The target is an Immunity protein 30 domain-containing protein from Prevotellaceae.

Target sequence: MDKIAEIKKEIEIIDTVDDSNISDLEALCEDIIELNNEGWDTAILMDPLFRILEKNPEFDFGMPGQIVHTLEKYYKKGLEQELFKSLNRKPTFYTLWMLNRIINGTSDSKEKECYLEMLRNILQMEIPDYLKEQTQYLINLYL

Starting minibinder sequence: SDDDPNLTPFYKHAKRSDEGIIEDLRQQVKAKGSPKLEKLYAELAEAFKAGNAMKAYLALISELSRQ

Predicted complex (target, then binder):
Amino acid sequence: MDKIAEIKKEIEIIDTVDDSNISDLEALCEDIIELNNEGWDTAILMDPLFRILEKNPEFDFGMPGQIVHTLEKYYKKGLEQELFKSLNRKPTFYTLWMLNRIINGTSDSKEKECYLEMLRNILQMEIPDYLKEQTQYLINLYL
Amino acid sequence: SDDDPNLTPFYKHAKRSDEGIIEDLRQQVKAKGSPKLEKLYAELAEAFKAGNAMKAYLALISELSRQ
């Protein structure tokens, strides 16, 4: 079995993250980073990682934690597209934090306006009040 | 080198971006001058150093939205 396909299956079966399995998830993330550093195309593994964030919206993965660090290795290599897909499915604290970090690094005004419009769309979604407050704060910060 | 050249600018940016996120909140708290906001910001600053700032960040944001 392909190493990447095996890791993908192991990530996909993770539903609830808690203290009993967070170390297993972090070990999988380290495996992804090693394969990426060796030159393997690991981009297909972003989607199942984003789905873990979506399934565990209140779990504290850290600040920002290994799962976010792993995803951010794909910056300018497909991260933005997969992040937008995840935000459209189900915004979370961590995916909003990642969007904030991307906006802070964006100098192109047209690209930045695209991210601001994404925040406005998120505000209209059916999401918990704490995420509406986070989203509104970000909109106000970047007017 | 050990680092992908495409990642090096992002990691520098991401670190500064985290500090910038916390500093933006500090400026918002300072502008309001509320003792409750100042306490929540101090708790966030400690939690951020500890690497588990999620709840403290959201609590401060929630209080900012009320004031």

All structures and binding effects here are computed rather than measured, so experiments could turn out differently.

## Mutant 1: N52S

With N52S, predicted affinity is higher. The binder's Asn52, in the loop before helix 3, only grazes target Asp60 and Met63, whereas serine forms a hydrogen bond to Asp60. Its short hydroxyl side chain probably meets the carboxylate at a better distance. Farther away, binder Tyr11 gains a hydrogen bond to target Glu72. This mutant becomes the parent sequence, the best design so far, on which further edits are made and judged.

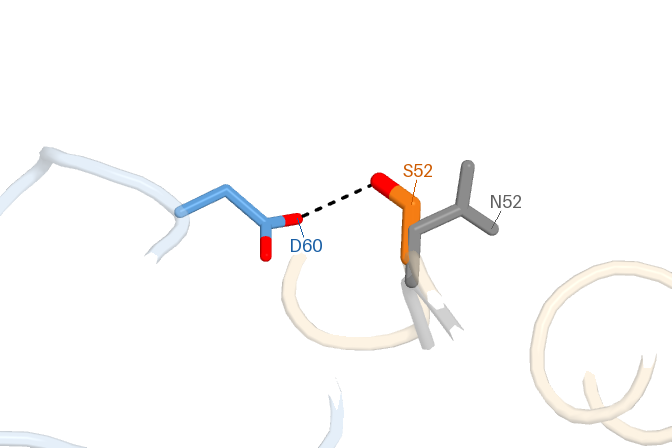
N52S beside target Asp60, with the old side chain in gray, the new one in orange and target residues in blue. Only one of the repeated predictions is pictured each time, with dashes for its possible hydrogen bonds; the discussion ignores those that don't recur across predictions.

## Mutant 2: Q28M

Q28M makes computed binding go down. Gln28 in binder helix 1 hardly reaches target Tyr137 and Leu141, and methionine settles against both. That looks like a good hydrophobic match, but binder Lys15 and Arg16 lose their hydrogen bonds to target Asn104 and Tyr75, respectively. Those losses may outweigh the local gain, and Gln28 stays.

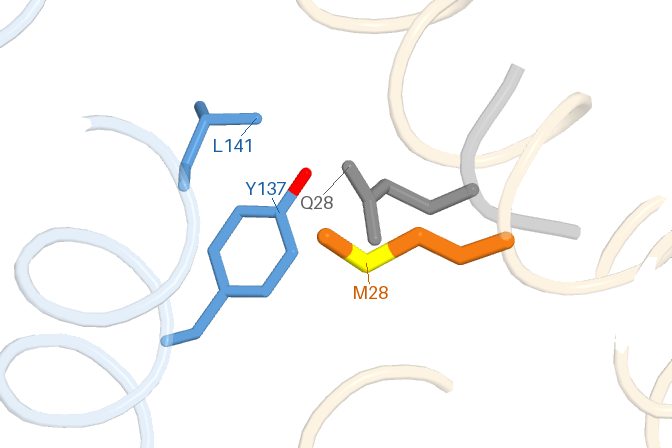
Q28M with target Tyr137 and Leu141.

## Mutant 3: T8E

Predicted binding is reduced by T8E. Thr8, in the binder loop before helix 1, rests against target Lys73. A glutamate might be expected to pair with that lysine, but it makes no lasting target contact, and binder Lys15 also lets go of target Asn104. An opposite charge nearby does not guarantee a salt bridge. The edit is dropped.

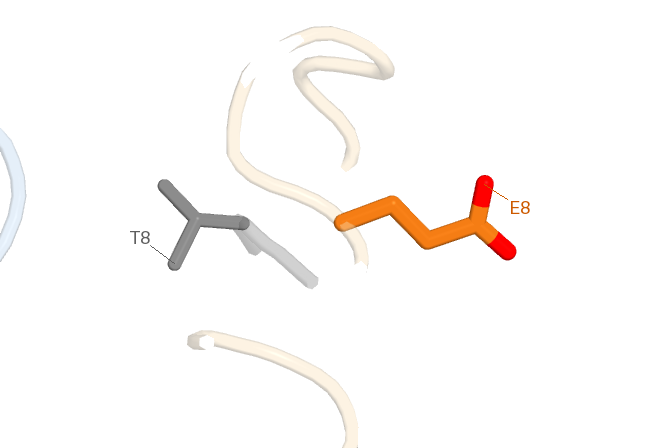
T8E, with the parent binder overlaid on the mutant's pose.

## Mutant 4: T8W

For T8W, predicted affinity is much lower. Tryptophan trades the threonine's contact with target Lys73 for one with Tyr75, while binder Arg16 loses its hydrogen bond to that tyrosine. Both replacements of Thr8 give up Lys73 and cost helix 1 some contacts, which suggests that the small threonine helps seat this region. The parent sequence keeps it.

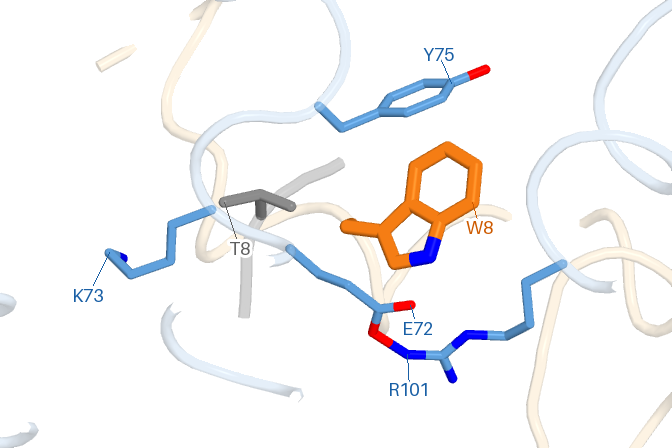
T8W with target Glu72, Lys73, Tyr75 and Arg101.

## Mutant 5: D18L+D24V

Computed binding goes down sharply with D18L+D24V. In binder helix 1, Asp18 forms a salt bridge with target Arg101 and a hydrogen bond with Trp97. Leucine still touches Trp97 but can make neither polar interaction. Binder Asp24 lies against target Leu141, which valine only brushes. Losing the Asp18 interactions is a plausible cause, though the two edits are not tested separately. Neither is kept.

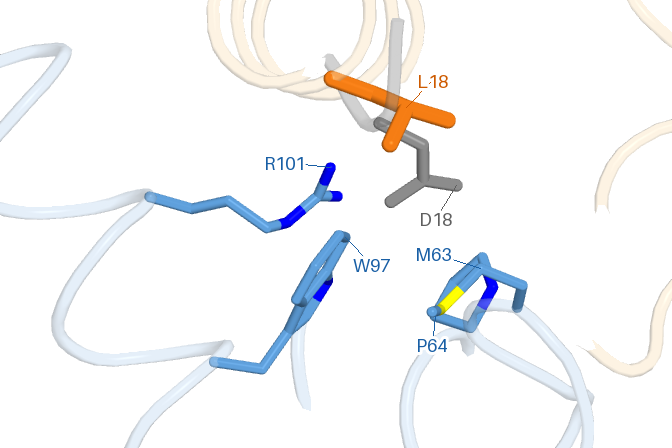
D18L with target Met63, Pro64, Trp97 and Arg101.

## Mutant 6: H13Q+S65K

H13Q+S65K improves predicted binding. His13 in binder helix 1 has no stable target contact in the parent sequence. Glutamine hydrogen-bonds to target Tyr75 and the backbone of Arg101, and it touches Gly105. In helix 3, Ser65 is only marginally in contact with target Glu133, while the longer lysine lies against it.

A flexible amide and a positive charge near an acid could each help. The binder also shifts, and its Ser17 gains a hydrogen bond to target Asn100, so neither edit can take the credit alone. Both enter the parent sequence.

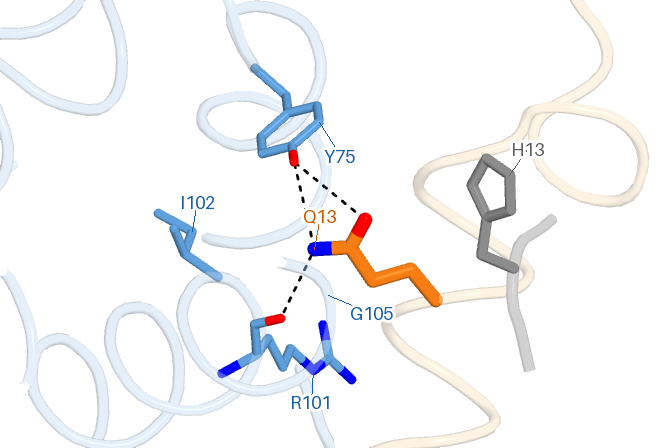
H13Q with target Tyr75, Arg101, Ile102 and Gly105.

## Mutant 7: D24Y+L25E

With D24Y+L25E, predicted affinity is far lower. In the parent's helix 1, Asp24 hydrogen-bonds to target Tyr137 and touches Leu141, while binder Leu25 leans on Tyr137. The mutant cannot be placed reliably on the target, so its contacts are unknown. A bulky ring and a charge in place of leucine may both fit poorly at this largely hydrophobic patch. The pair is discarded.

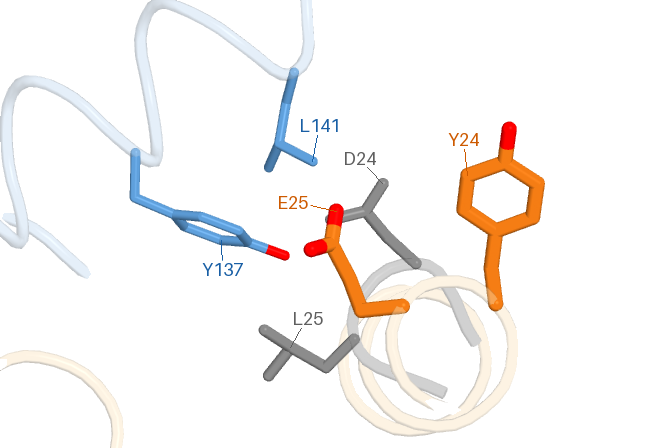
D24Y+L25E overlaid on the parent's pose, with target Tyr137 and Leu141.

## Mutant 8: I21F

I21F greatly reduces predicted binding. Ile21 in binder helix 1 nestles among target Trp97, Tyr137 and Leu141. Phenylalanine keeps the two aromatic partners and adds a backbone hydrogen bond to Tyr137, but loses Leu141. Nearby, binder Asp24 loses its Tyr137 hydrogen bond and its Leu141 contact. The ring is probably the wrong size or shape for this spot, and Ile21 remains.

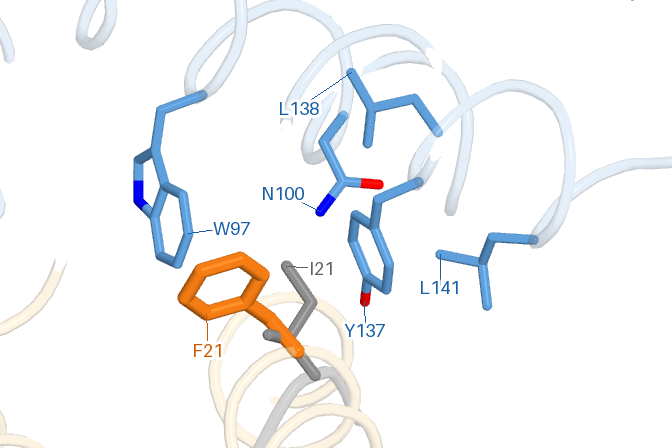
I21F with target Trp97, Asn100, Tyr137, Leu138 and Leu141.

## Mutant 9: I21Y+M54W

Computed binding goes down steeply for I21Y+M54W. Besides replacing Ile21, this removes Met54 of binder helix 3, which touches target Glu58, Asp60, Phe93 and Tyr94. The modelled complex is too uncertain to show what the new rings do. The result fits the idea that position 21 has no room for an aromatic residue, but tryptophan may contribute too. Neither edit carries forward.

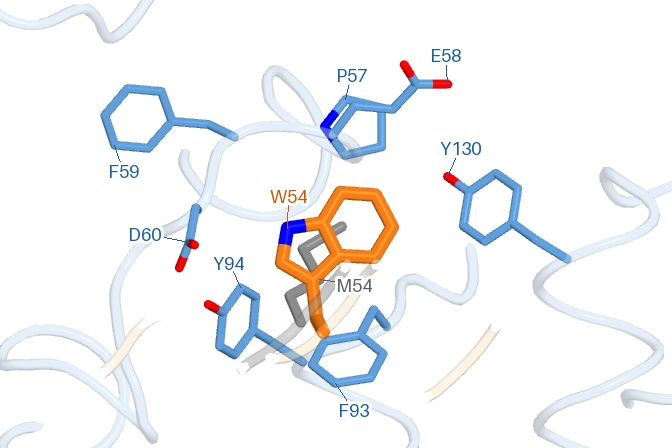
M54W with target Pro57, Glu58, Phe59, Asp60, Phe93, Tyr94 and Tyr130.

## Mutant 10: F10L

Predicted affinity is lower with F10L. At this position in binder helix 1, phenylalanine and leucine both contact target Glu72 and Tyr75, so the direct partners do not explain the difference. Binder Gln13 does lose its hydrogen bond to the target's Arg101 backbone, hinting that leucine supports the helix differently. Phe10 is retained.

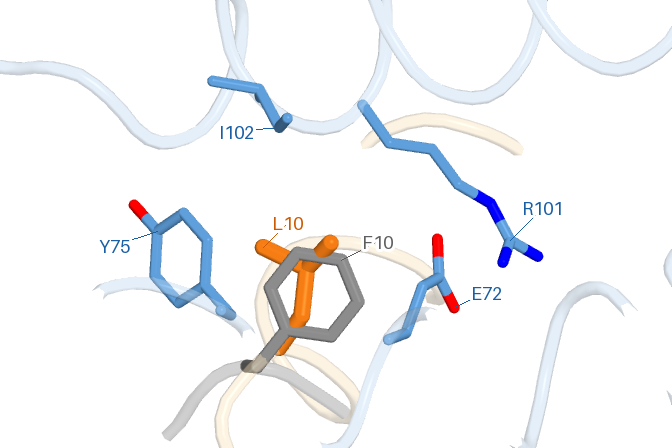
F10L with target Glu72, Tyr75, Arg101 and Ile102.

## Mutant 11: Q28V

Q28V leaves predicted binding reduced. The binder's Gln28 just skims target Tyr137, and valine has no persistent partner. Binder Gln13 again loses its bond to the Arg101 backbone, and binder Phe48 parts from target Trp97. Methionine adds contact at position 28 and valine removes it, yet both fare worse, so the cost may come through changes elsewhere along helix 1. The parent sequence keeps glutamine.

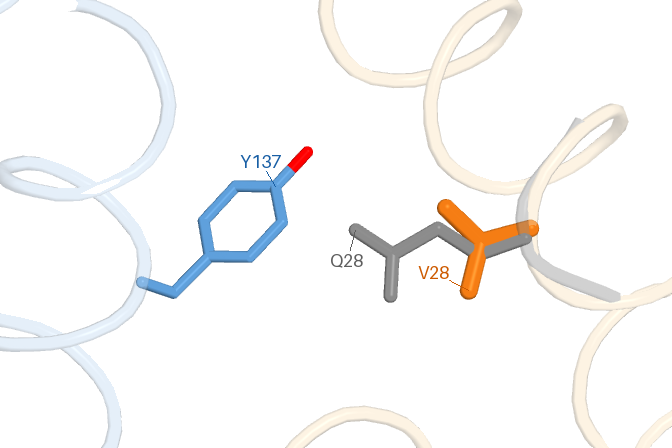
Q28V with target Tyr137.

## Mutant 12: A14G+A53R

With A14G+A53R, computed binding goes down a long way. Ala14 in binder helix 1 touches target Arg101, and glycine loses that contact. In helix 3, arginine keeps the contact that Ala53 makes with target Met63. The binder shifts, and its Gln13 and Ser17 lose hydrogen bonds to target Arg101 and Asn100. Glycine may loosen the helix, arginine may crowd the interface, or both. The alanines stay.

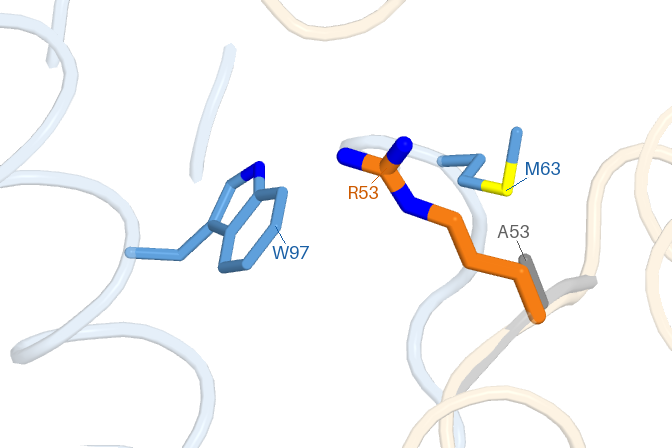
A53R with target Met63 and Trp97.

## Mutant 13: R16N+S17A

Predicted binding is essentially unchanged by R16N+S17A. Position 16 in binder helix 1 only grazes target Asn104 with either side chain. At position 17, alanine gives up the serine's hydrogen bond to target Asn100 but still sits against Arg101 and Asn104. That bond seems dispensable, unless the other edit compensates. The parent sequence stays as it is.

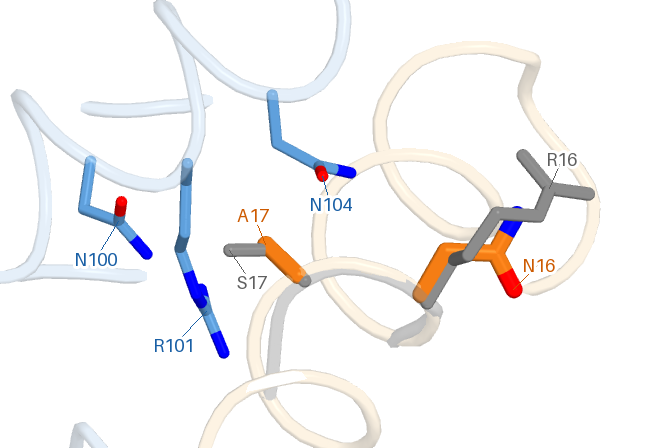
R16N+S17A with target Asn100, Arg101 and Asn104.

## Mutant 14: Y11E+M54K

Computed binding goes up with Y11E+M54K. Tyr11 in binder helix 1 has no steady partner in the current parent sequence, whereas glutamate forms a salt bridge with target Lys73, the pairing that T8E does not make.

In helix 3, lysine keeps the methionine's contacts with target Phe93 and Tyr94, and exchanges those with Glu58 and Asp60 for a hydrogen bond to the Pro57 backbone. Its hydrocarbon stem plausibly suits the rings while its amine suits the acidic loop. The two contributions cannot be separated, and both edits join the parent sequence.

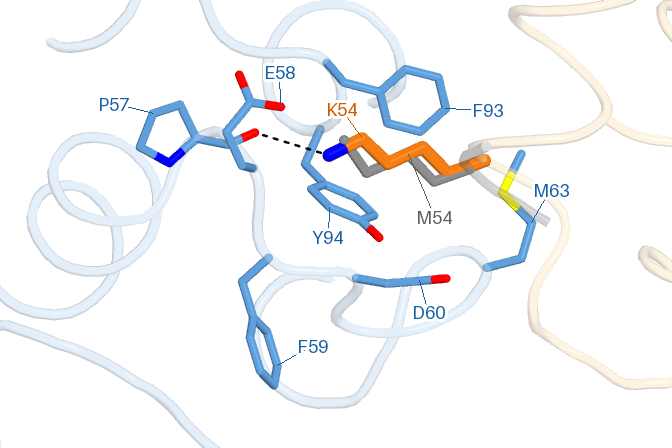
M54K with target Pro57, Glu58, Phe59, Asp60, Met63, Phe93 and Tyr94.

## Mutant 15: F10Y+K54W

F10Y+K54W gives lower predicted affinity. Tyrosine at binder position 10 adds a hydrogen bond to target Glu72 but loses the phenylalanine's contact with Ile102. Tryptophan at position 54 keeps target Phe93 while giving up Tyr94 and the bond to Pro57. A flexible chain may span that site better than a rigid ring, although either edit could be responsible. Both are set aside.

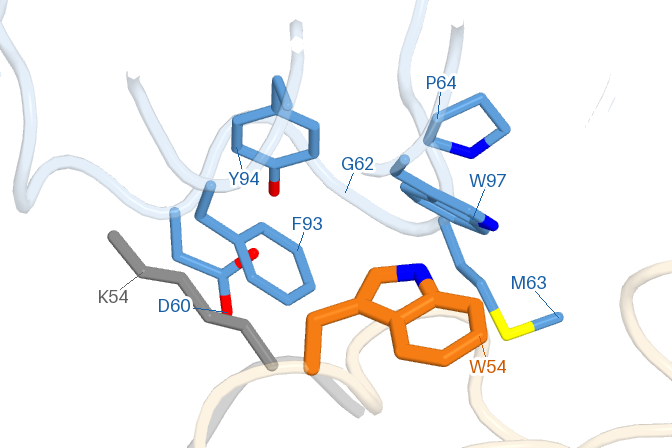
K54W with target Asp60, Gly62, Met63, Pro64, Phe93, Tyr94 and Trp97.

## Mutant 16: S17T

With S17T, predicted affinity is about the same. Threonine preserves this helix 1 position's contacts with target Arg101 and Asn104, and its hydrogen bond goes to Asn104 instead of Asn100. That looks like an even trade, and the parent sequence keeps Ser17.

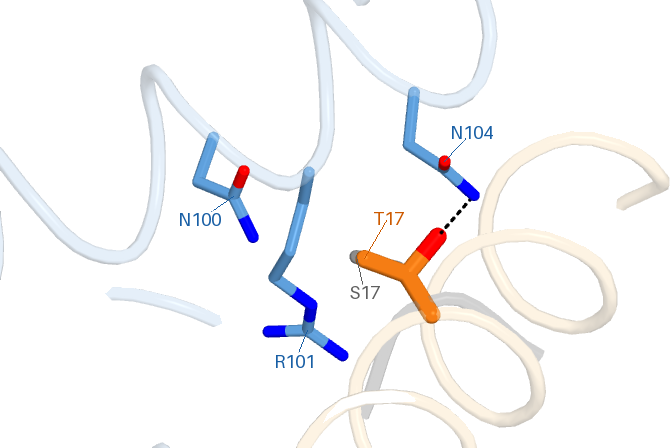
S17T with target Asn100, Arg101 and Asn104.

## What the predictions favor

The best design overall is mutant 14, which carries Y11E+H13Q+N52S+M54K+S65K and has much higher predicted affinity than the start.

Its sequence: SDDDPNLTPFEKQAKRSDEGIIEDLRQQVKAKGSPKLEKLYAELAEAFKAGSAKKAYLALISELKRQ

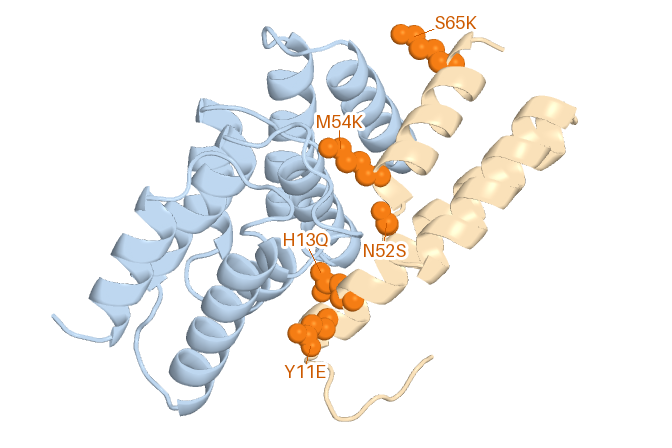
The whole final complex, with the target in pale blue, the binder in pale orange and side chains that differ from the start as orange spheres.

In binder helix 1, the predictions favor aspartate at 18 to engage target Trp97 and Arg101, and isoleucine at 21 against Trp97 and Tyr137. Binder Asp24 and Leu25 extend that surface over target Tyr137 and Leu141. Earlier in the helix, the preferred set is phenylalanine at 10 against target Tyr75 and Ile102, an acid at 11 for Lys73, an amide at 13 for the Arg101 backbone, and alanine at 14. Position 17 appears to accept several small side chains.

On the other side of the interface, binder Phe48, Gly51 and Ala53 meet target Met63, and a small hydroxyl at 52 reaches Asp60. A long, flexible lysine at 54 spans target Pro57, Phe93 and Tyr94. Binder Tyr57, Leu58 and Ile61, which are never varied, cover the surface formed by target Phe93, Trp97, Tyr130 and Tyr137, while binder Ser62 and Lys65 face Glu133.

The predictions argue against aromatic rings at binder position 21, leucine at 10, methionine or valine at 28, and glutamate or tryptophan at 8. On the less direct evidence of paired edits, they also disfavor tryptophan at 54, hydrophobic replacements for Asp18 and Asp24, a charge at 25, and glycine at 14 with arginine at 53.